# Side-chain changes in a nanobody against a Vibrio PAS domain-containing protein

The target is a PAS domain-containing protein from Vibrio, possibly a single domain of it.

Target sequence: MFFNKSLQQENQRLKQELQILQQIQTSLDEEMIRLTLDSKGIITSANTKLQQELFLHDDEILTKSITELVPSNSRNTDHFHRMKKAVQDKVFWNGALQVQKGNGEEAWLRTIIQPVLNERREVESFFVIFSPKPPTSVGGYHPFRLCL

Starting nanobody: QVQLVESGGGLVQAGGSLRLSCAASGRTSSIIRMGWFRQAPGKEREFVAAINWKGGVTYYADSVKGRFTISRDNAKNTVYLQMNSLKPEDTAVYYCAAIARTGDYSSGGFVYSYWGQGTQVTVSS

Modelled complex:
Amino acid sequence: MFFNKSLQQENQRLKQELQILQQIQTSLDEEMIRLTLDSKGIITSANTKLQQELFLHDDEILTKSITELVPSNSRNTDHFHRMKKAVQDKVFWNGALQVQKGNGEEAWLRTIIQPVLNERREVESFFVIFSPKPPTSVGGYHPFRLCL
Amino acid sequence: QVQLVESGGGLVQAGGSLRLSCAASGRTSSIIRMGWFRQAPGKEREFVAAINWKGGVTYYADSVKGRFTISRDNAKNTVYLQMNSLKPEDTAVYYCAAIARTGDYSSGGFVYSYWGQGTQVTVSS
Repeated sequence: MFFNKSLQQENQRLKQELQILQQIQTSLDEEMIRLTLDSKGIITSANTKLQQELFLHDDEILTKSITELVPSNSRNTDHFHRMKKAVQDKVFWNGALQVQKGNGEEAWLRTIIQPVLNERREVESFFVIFSPKPPTSVGGYHPFRLCL
Repeated sequence: QVQLVESGGGLVQAGGSLRLSCAASGRTSSIIRMGWFRQAPGKEREFVAAINWKGGVTYYADSVKGRFTISRDNAKNTVYLQMNSLKPEDTAVYYCAAIARTGDYSSGGFVYSYWGQGTQVTVSS
């Protein structure tokens, strides 16, 4: 046994840090809409919050491209094309995305798409966070138009 | 490709019950979700309930939760809406609708593309 007390203390510290990060992730998953994509933009998982808020079930959306959540009348916009290009180029993107919900409604969601790198610095996957945009606020700047 | 036929509408007193049925025919293997919508006079069509075809997971509008139950009979390709504790506000034409896995170029991924003719539900006070 290489028997370095500081190595054991470092391992215990890393374990405690991992436990804290796991608790933070669990708490965020209970409050935020989240899905994961493979490196090609195909949905590989969705959290329970997504399924509840968007009225969608895993067997309906897994193996589908993230672009299939976007209604066709929203697919000819500059922000959609920039989102799609960001996924193709495997880079970070944020903006508003219109999503078709399973109750027949459409909703605008603030969207973050974050590449996740493997040990070889290659994009292995993406995580995606959605949150509802608030109603238009009085006097506030609004970079995207909500539904009229 | 998918045809939907509703039945079971009618007139009922407040507090009463009705059961709607929706029989699907045609390319029913492509169905991924079925649901019920309703439209009262002068109002927009609103979501009532849906059932995921494969997993049987159910979804309800807040206004009907606890009173209405959606279910399916896989052998008959039929979806039911059991409506209990009916209120005058539930008066509407009820439509069955379906989402199917198709090669439709004009639709987004989760669009109700198939609709029944509707069945009238009237709840008297």

All structures and effects on binding described here are computed predictions, not measurements.

## The CDR2 and CDR3 contacts

The first candidate changes Val57 to Ala in the binder's CDR2 (numbering is sequential along each chain), and the modelled interface deteriorates sharply. Val57 rests against target His57, whereas the alanine variant has no reliable predicted placement. Losing two methyl groups probably removes useful packing against the histidine ring.

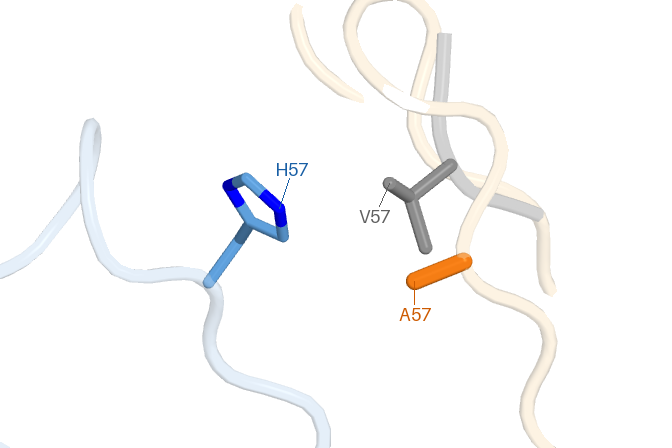
Val57 to Ala beside target His57, with the old side chain gray, the new one orange and the target blue. Dashes in these pictures mark polar contacts in a single prediction; the description keeps to bonds found in a majority of the models.

Changing Arg101 to Tyr and Phe110 to Gln in CDR3 also brings a large deterioration. Arg101 lies near the like charge of target Lys64, while Phe110 sits against target Leu56, Glu60, Ile61 and Leu69. The variant's position is uncertain. A polar amide on this largely hydrophobic patch may cost more than relieving the repulsion gains, but the effects are not separated.

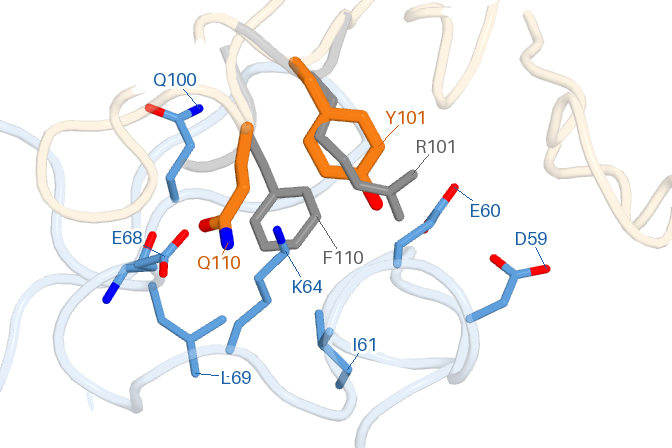
Phe110 to Gln and Arg101 to Tyr, overlaid on the earlier pose near target Glu60, Ile61, Lys64 and Leu69.

With Lys54 to Tyr, Tyr59 to Val and Gly109 to Arg, the modelled interface deteriorates greatly. In the starting design, still the incumbent, Lys54 touches target Asp59, and Tyr59 lies against target Phe55 while hydrogen-bonding to the Leu56 backbone. Gly109 shares a backbone hydrogen bond with target Glu68. No dependable complex emerges, and any of the changes could be responsible.

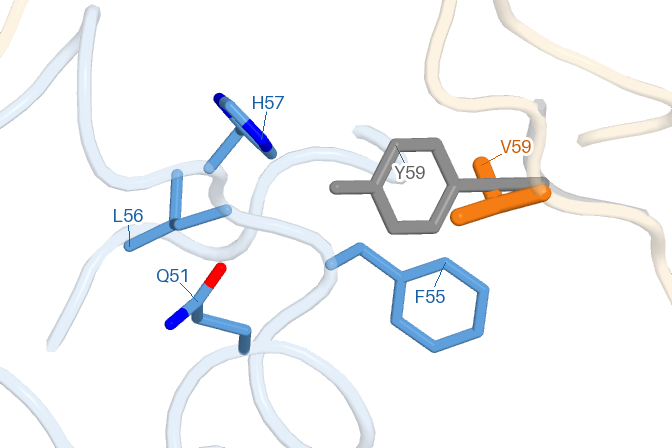
Tyr59 to Val, overlaid on the earlier pose near target Phe55 and Leu56.

The next candidate combines Val57 to Ile, Gly108 to Glu and Val111 to Ile, and its interface deteriorates severely. The valines contact target His57 and Gln100, respectively, and Gly108 grazes target Ser72 and Arg75. The new contacts cannot be established, so added bulk and a new charge near target Glu68 are only possible explanations.

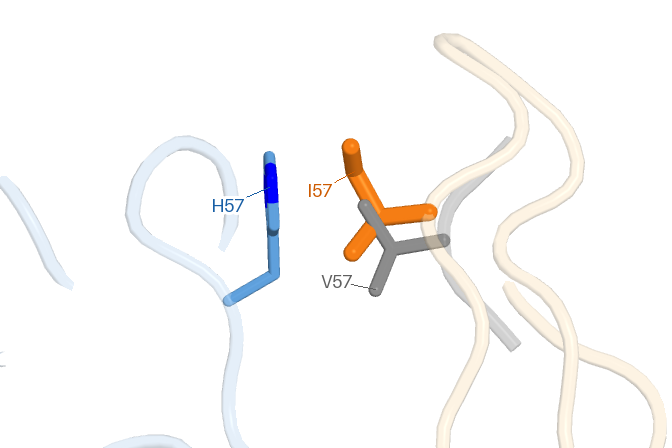
Val57 to Ile beside target His57.

When Gly55 to Tyr, Tyr59 to Phe and Gly108 to Ile are made together, the modelled interface improves. Tyr55 leans on target Asp59, which glycine hardly reached. Phe59 gives up the hydroxyl's hydrogen bond but packs against target Gln51, Phe55 and Leu56, and Ile108 meets target Lys64 and Glu68. The added packing may outweigh losses nearby, where binder Asn52 and Lys54 release target Asp59 and Asn52 also leaves target His57. All three changes pass into the new incumbent.

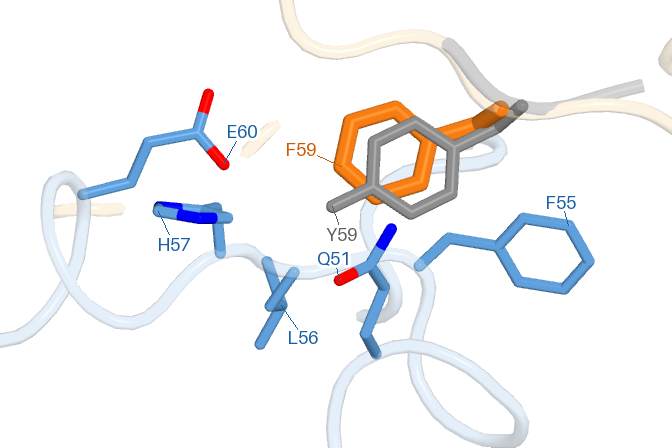
Tyr59 to Phe among target Gln51, Phe55 and Leu56.

## Around target Phe55 and Leu56

Pairing Phe59 to Ser with Gly109 to Lys makes the modelled interface deteriorate sharply, leaving no trustworthy pose. Serine is probably too small and polar to replace a ring against target Phe55 and Leu56. Lysine may also fit poorly where Gly109 only skims target Glu68 and Gln100.

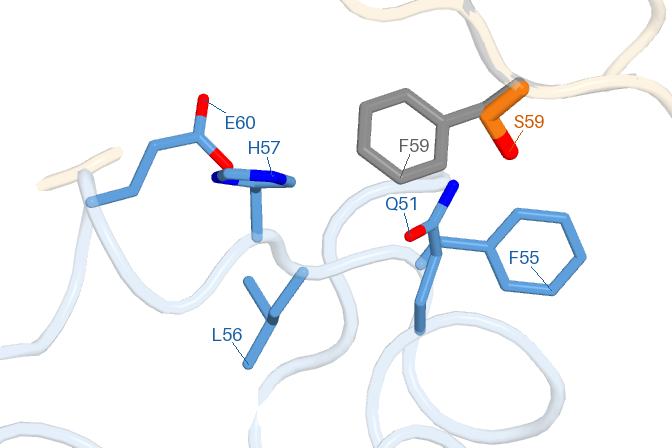
Phe59 to Ser, overlaid on the earlier pose near target Phe55 and Leu56.

Reverting Phe59 to Tyr alone leaves the modelled interface essentially level. Tyrosine stays against target Phe55 and trades the other packing for hydrogen bonds to the target backbone at Leu56 and His57. Binder Asn52 and Lys54 regain target Asp59. Either aromatic ring appears to serve, and the incumbent keeps Phe59.

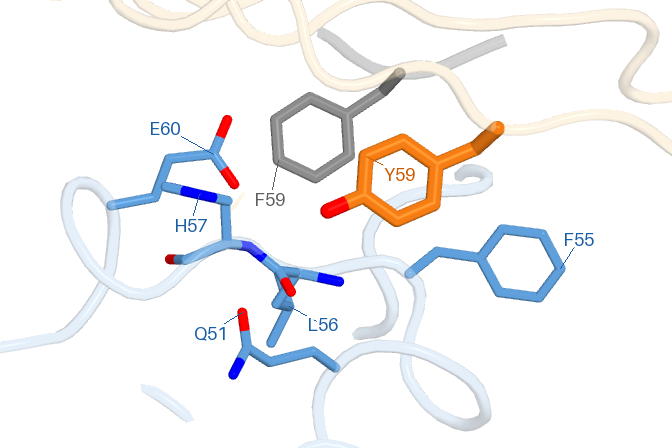
Phe59 to Tyr beside target Phe55, Leu56 and His57.

Arg33 to Lys in CDR1, together with Tyr55 to Leu and Phe59 to Ile, produces a large deterioration. Arg33 forms a salt bridge with target Glu60 and hydrogen-bonds to the target backbone at Phe55 and Gly102. The variant, which cannot be placed with confidence, shortens this side chain and removes two CDR2 rings at once, so the cause is unresolved.

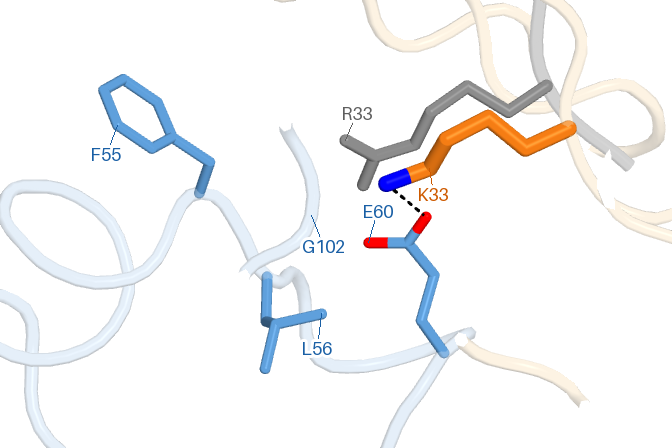
Arg33 to Lys near target Phe55, Glu60 and Gly102.

With Phe59 to Gln as the only change, the modelled interface deteriorates greatly. Packing against target Gln51, Phe55 and Leu56 gives way to an uncertain arrangement. Since tyrosine is tolerated, the likely problem is the loss of a flat, nonpolar face more than the presence of a polar group.

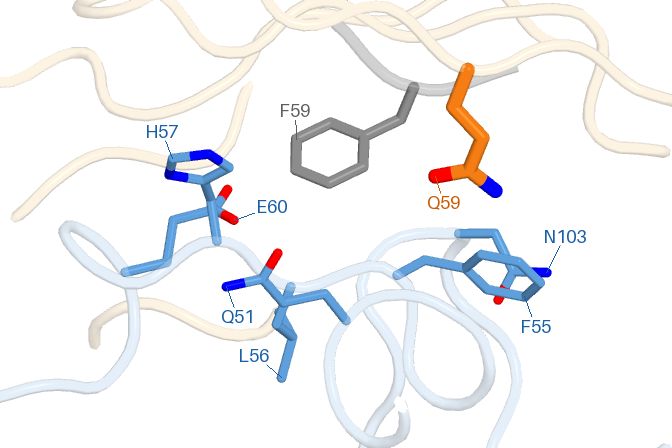
Phe59 to Gln among target Gln51, Phe55 and Leu56.

## The CDR3 edge and the surface around target Glu60

Returning Ile108 to Gly improves the modelled interface. Isoleucine's packing against target Lys64 and Glu68 disappears, and glycine merely brushes target Glu68 and Arg75, so the local contacts do not explain the gain. A more flexible loop may let CDR2 settle, since binder Asn52 recovers its hydrogen bond to target Asp59 and Tyr55 reaches target His57. This candidate becomes the incumbent, differing from the start only by Tyr55 and Phe59.

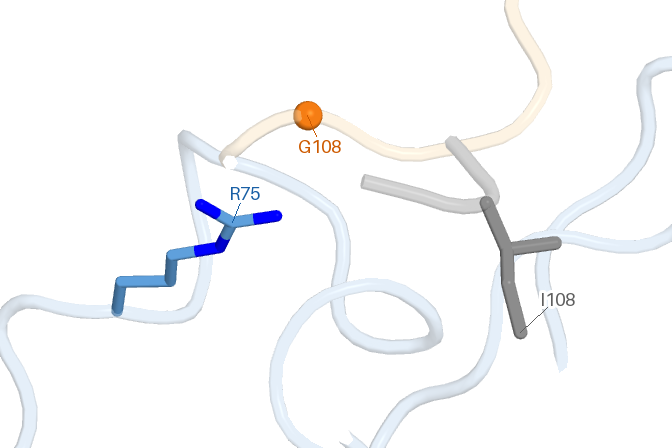
Ile108 to Gly near target Arg75, with the old binder overlaid on the new pose.

A candidate carrying Lys54 to Ser, Phe59 to Leu and Gly108 to Val deteriorates severely and yields no credible complex. Lys54 and Gly108 make only marginal contact, whereas Phe59 covers target Phe55 and Leu56. Leucine may be a poor substitute for the ring, although valine could also constrain CDR3.

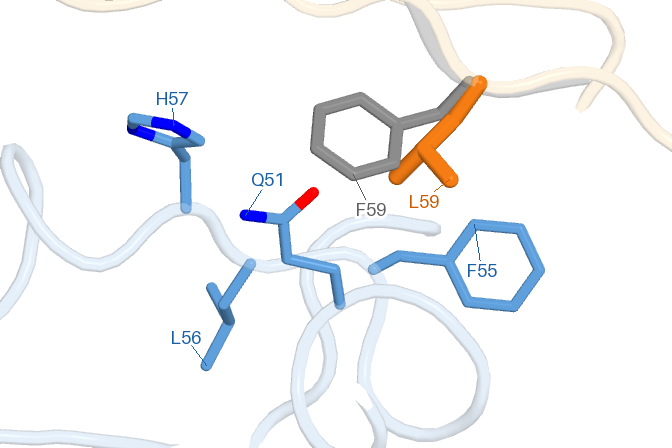
Phe59 to Leu, overlaid on the earlier pose near target Phe55 and Leu56.

Under Arg33 to Lys plus Phe59 to Ser, the modelled interface again deteriorates sharply. The changes affect both the salt bridge partner of target Glu60 and the ring against target Phe55, and no clear pose remains. The result matches every other loss of the ring at binder position 59, without isolating it.

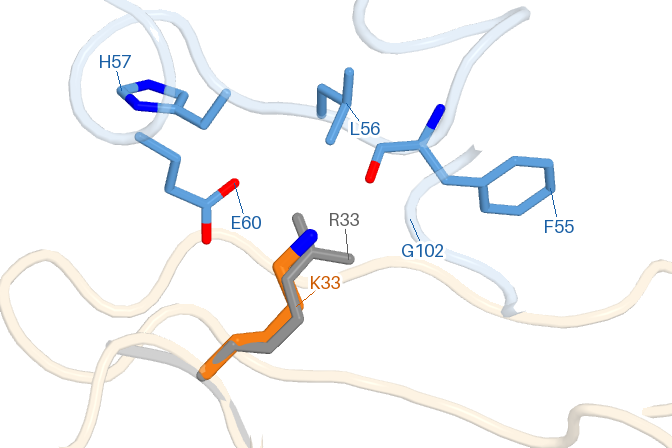
Arg33 to Lys, overlaid on the earlier pose near target Phe55, Glu60 and Gly102.

Combining Arg33 to Thr, Tyr55 to Glu and Phe110 to Trp causes a large deterioration. The new geometry is uncertain, but each change has a plausible cost. Threonine cannot form the salt bridge to target Glu60, glutamate brings a like charge toward target Asp59, and tryptophan may be too bulky against target Leu56 and Ile61.

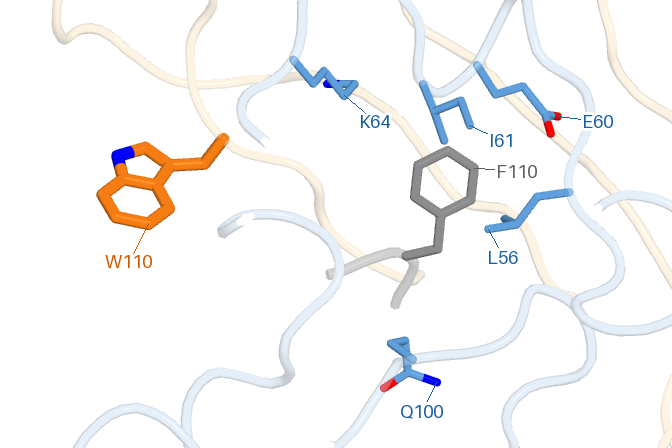
Phe110 to Trp, overlaid on the earlier pose near target Leu56, Glu60 and Ile61.

## The target segment from Gln100 to Gly104

On changing Tyr112 to Phe in CDR3, the modelled interface deteriorates greatly. Tyr112 lies over target Gly102 and Gly104 and hydrogen-bonds to the Gly102 backbone. Phenylalanine lacks only the hydroxyl, yet gives no reliable placement, which suggests that this bond anchors the loop.

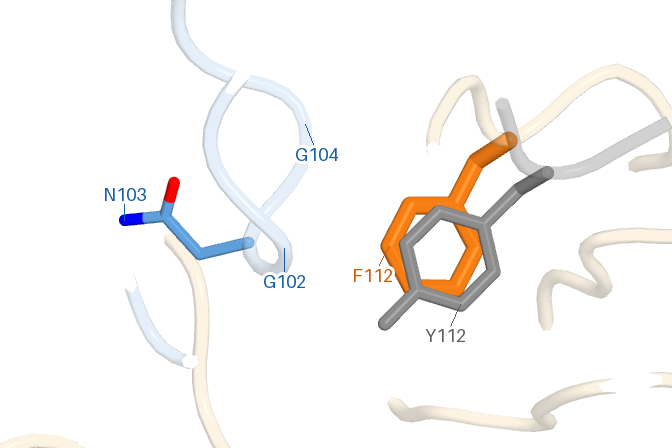
Tyr112 to Phe beside target Gly102, Asn103 and Gly104.

Next door, Val111 to Ala makes no appreciable difference. Both side chains scarcely reach target Gln100, so trimming the valine presumably sacrifices little. The incumbent retains Val111.

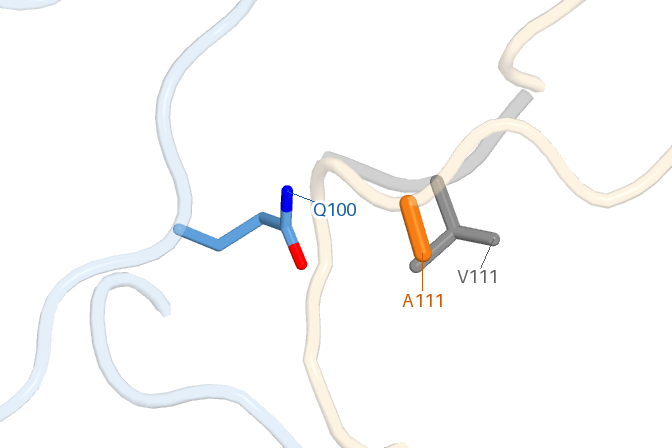
Val111 to Ala near target Gln100.

With Arg33 to Lys and Gly108 to Ser, the modelled interface improves, and both changes are carried forward. Lys33 loses the hydrogen bond to target Gly102 but keeps the one to target Phe55, and it adds packing to its salt bridge with target Glu60. Ser108 makes no lasting contact. Elsewhere, binder Asn52 gains target His57 and Phe110 gains target Gln100. Neither change can be credited alone, but lysine is evidently tolerated, so its earlier setbacks probably reflect the accompanying changes.

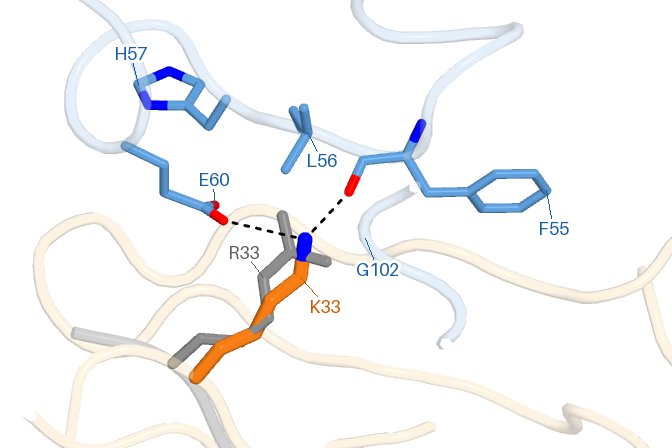
Arg33 to Lys among target Phe55, Glu60 and Gly102.

Changing Lys33 to Arg, Phe59 to Tyr and Ser107 to Gly makes the modelled interface deteriorate, and the incumbent stands. Arg33 regains the target Gly102 backbone, and Tyr59 exchanges packing on target Leu56 for hydrogen bonds to the backbone there and at His57. The Gly107 backbone bonds to target Arg75, which serine only grazed. These contacts do not explain the decline, and they show that extra hydrogen bonds need not improve a prediction.

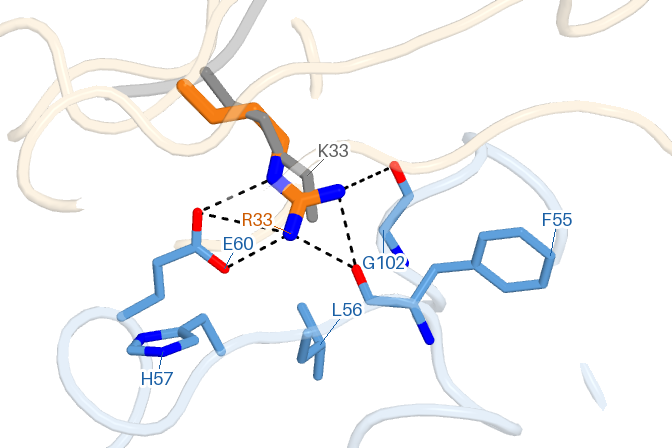
Lys33 to Arg among target Phe55, Glu60 and Gly102.

## The whole interface

The best design carries Arg33 to Lys, Gly55 to Tyr, Tyr59 to Phe and Gly108 to Ser. Its modelled interface improves greatly on the starting one and is predicted with confidence.

Final nanobody: QVQLVESGGGLVQAGGSLRLSCAASGRTSSIIKMGWFRQAPGKEREFVAAINWKYGVTFYADSVKGRFTISRDNAKNTVYLQMNSLKPEDTAVYYCAAIARTGDYSSSGFVYSYWGQGTQVTVSS

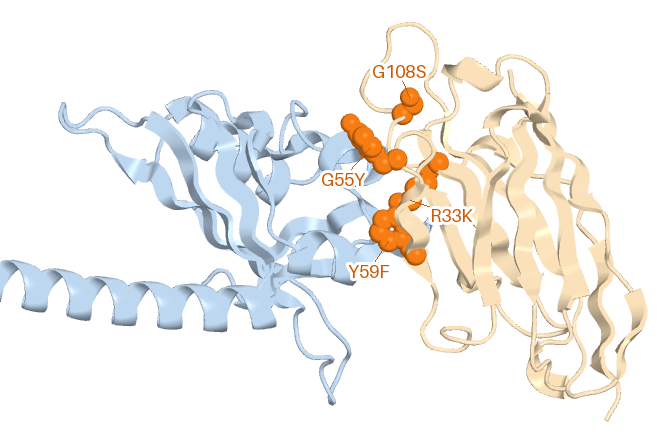
The final complex, with the target pale blue, the binder pale orange and side chains that differ from the start as orange spheres.

The predictions favor a positive side chain at binder position 33, facing target Glu60, and Phe or Tyr at 59, against target Phe55. They also favor Val57 against target His57 and Tyr112, with its hydroxyl, at the target Gly102 backbone. Tyr55 over target His57 and Asp59 is a likely asset, though never tested alone, as is Phe110 on target Leu56, Ile61 and Leu69. Three unvaried binder residues complete the interface: Asn52 hydrogen-bonds to target Asp59 and Glu60, and framework Phe37 and Phe47 rest on target Asn103.

At the edge, the predictions prefer a small residue at binder position 108 and accept Val or Ala at 111. They disfavor giving up the ring at 59, shrinking Val57 or removing the Tyr112 hydroxyl.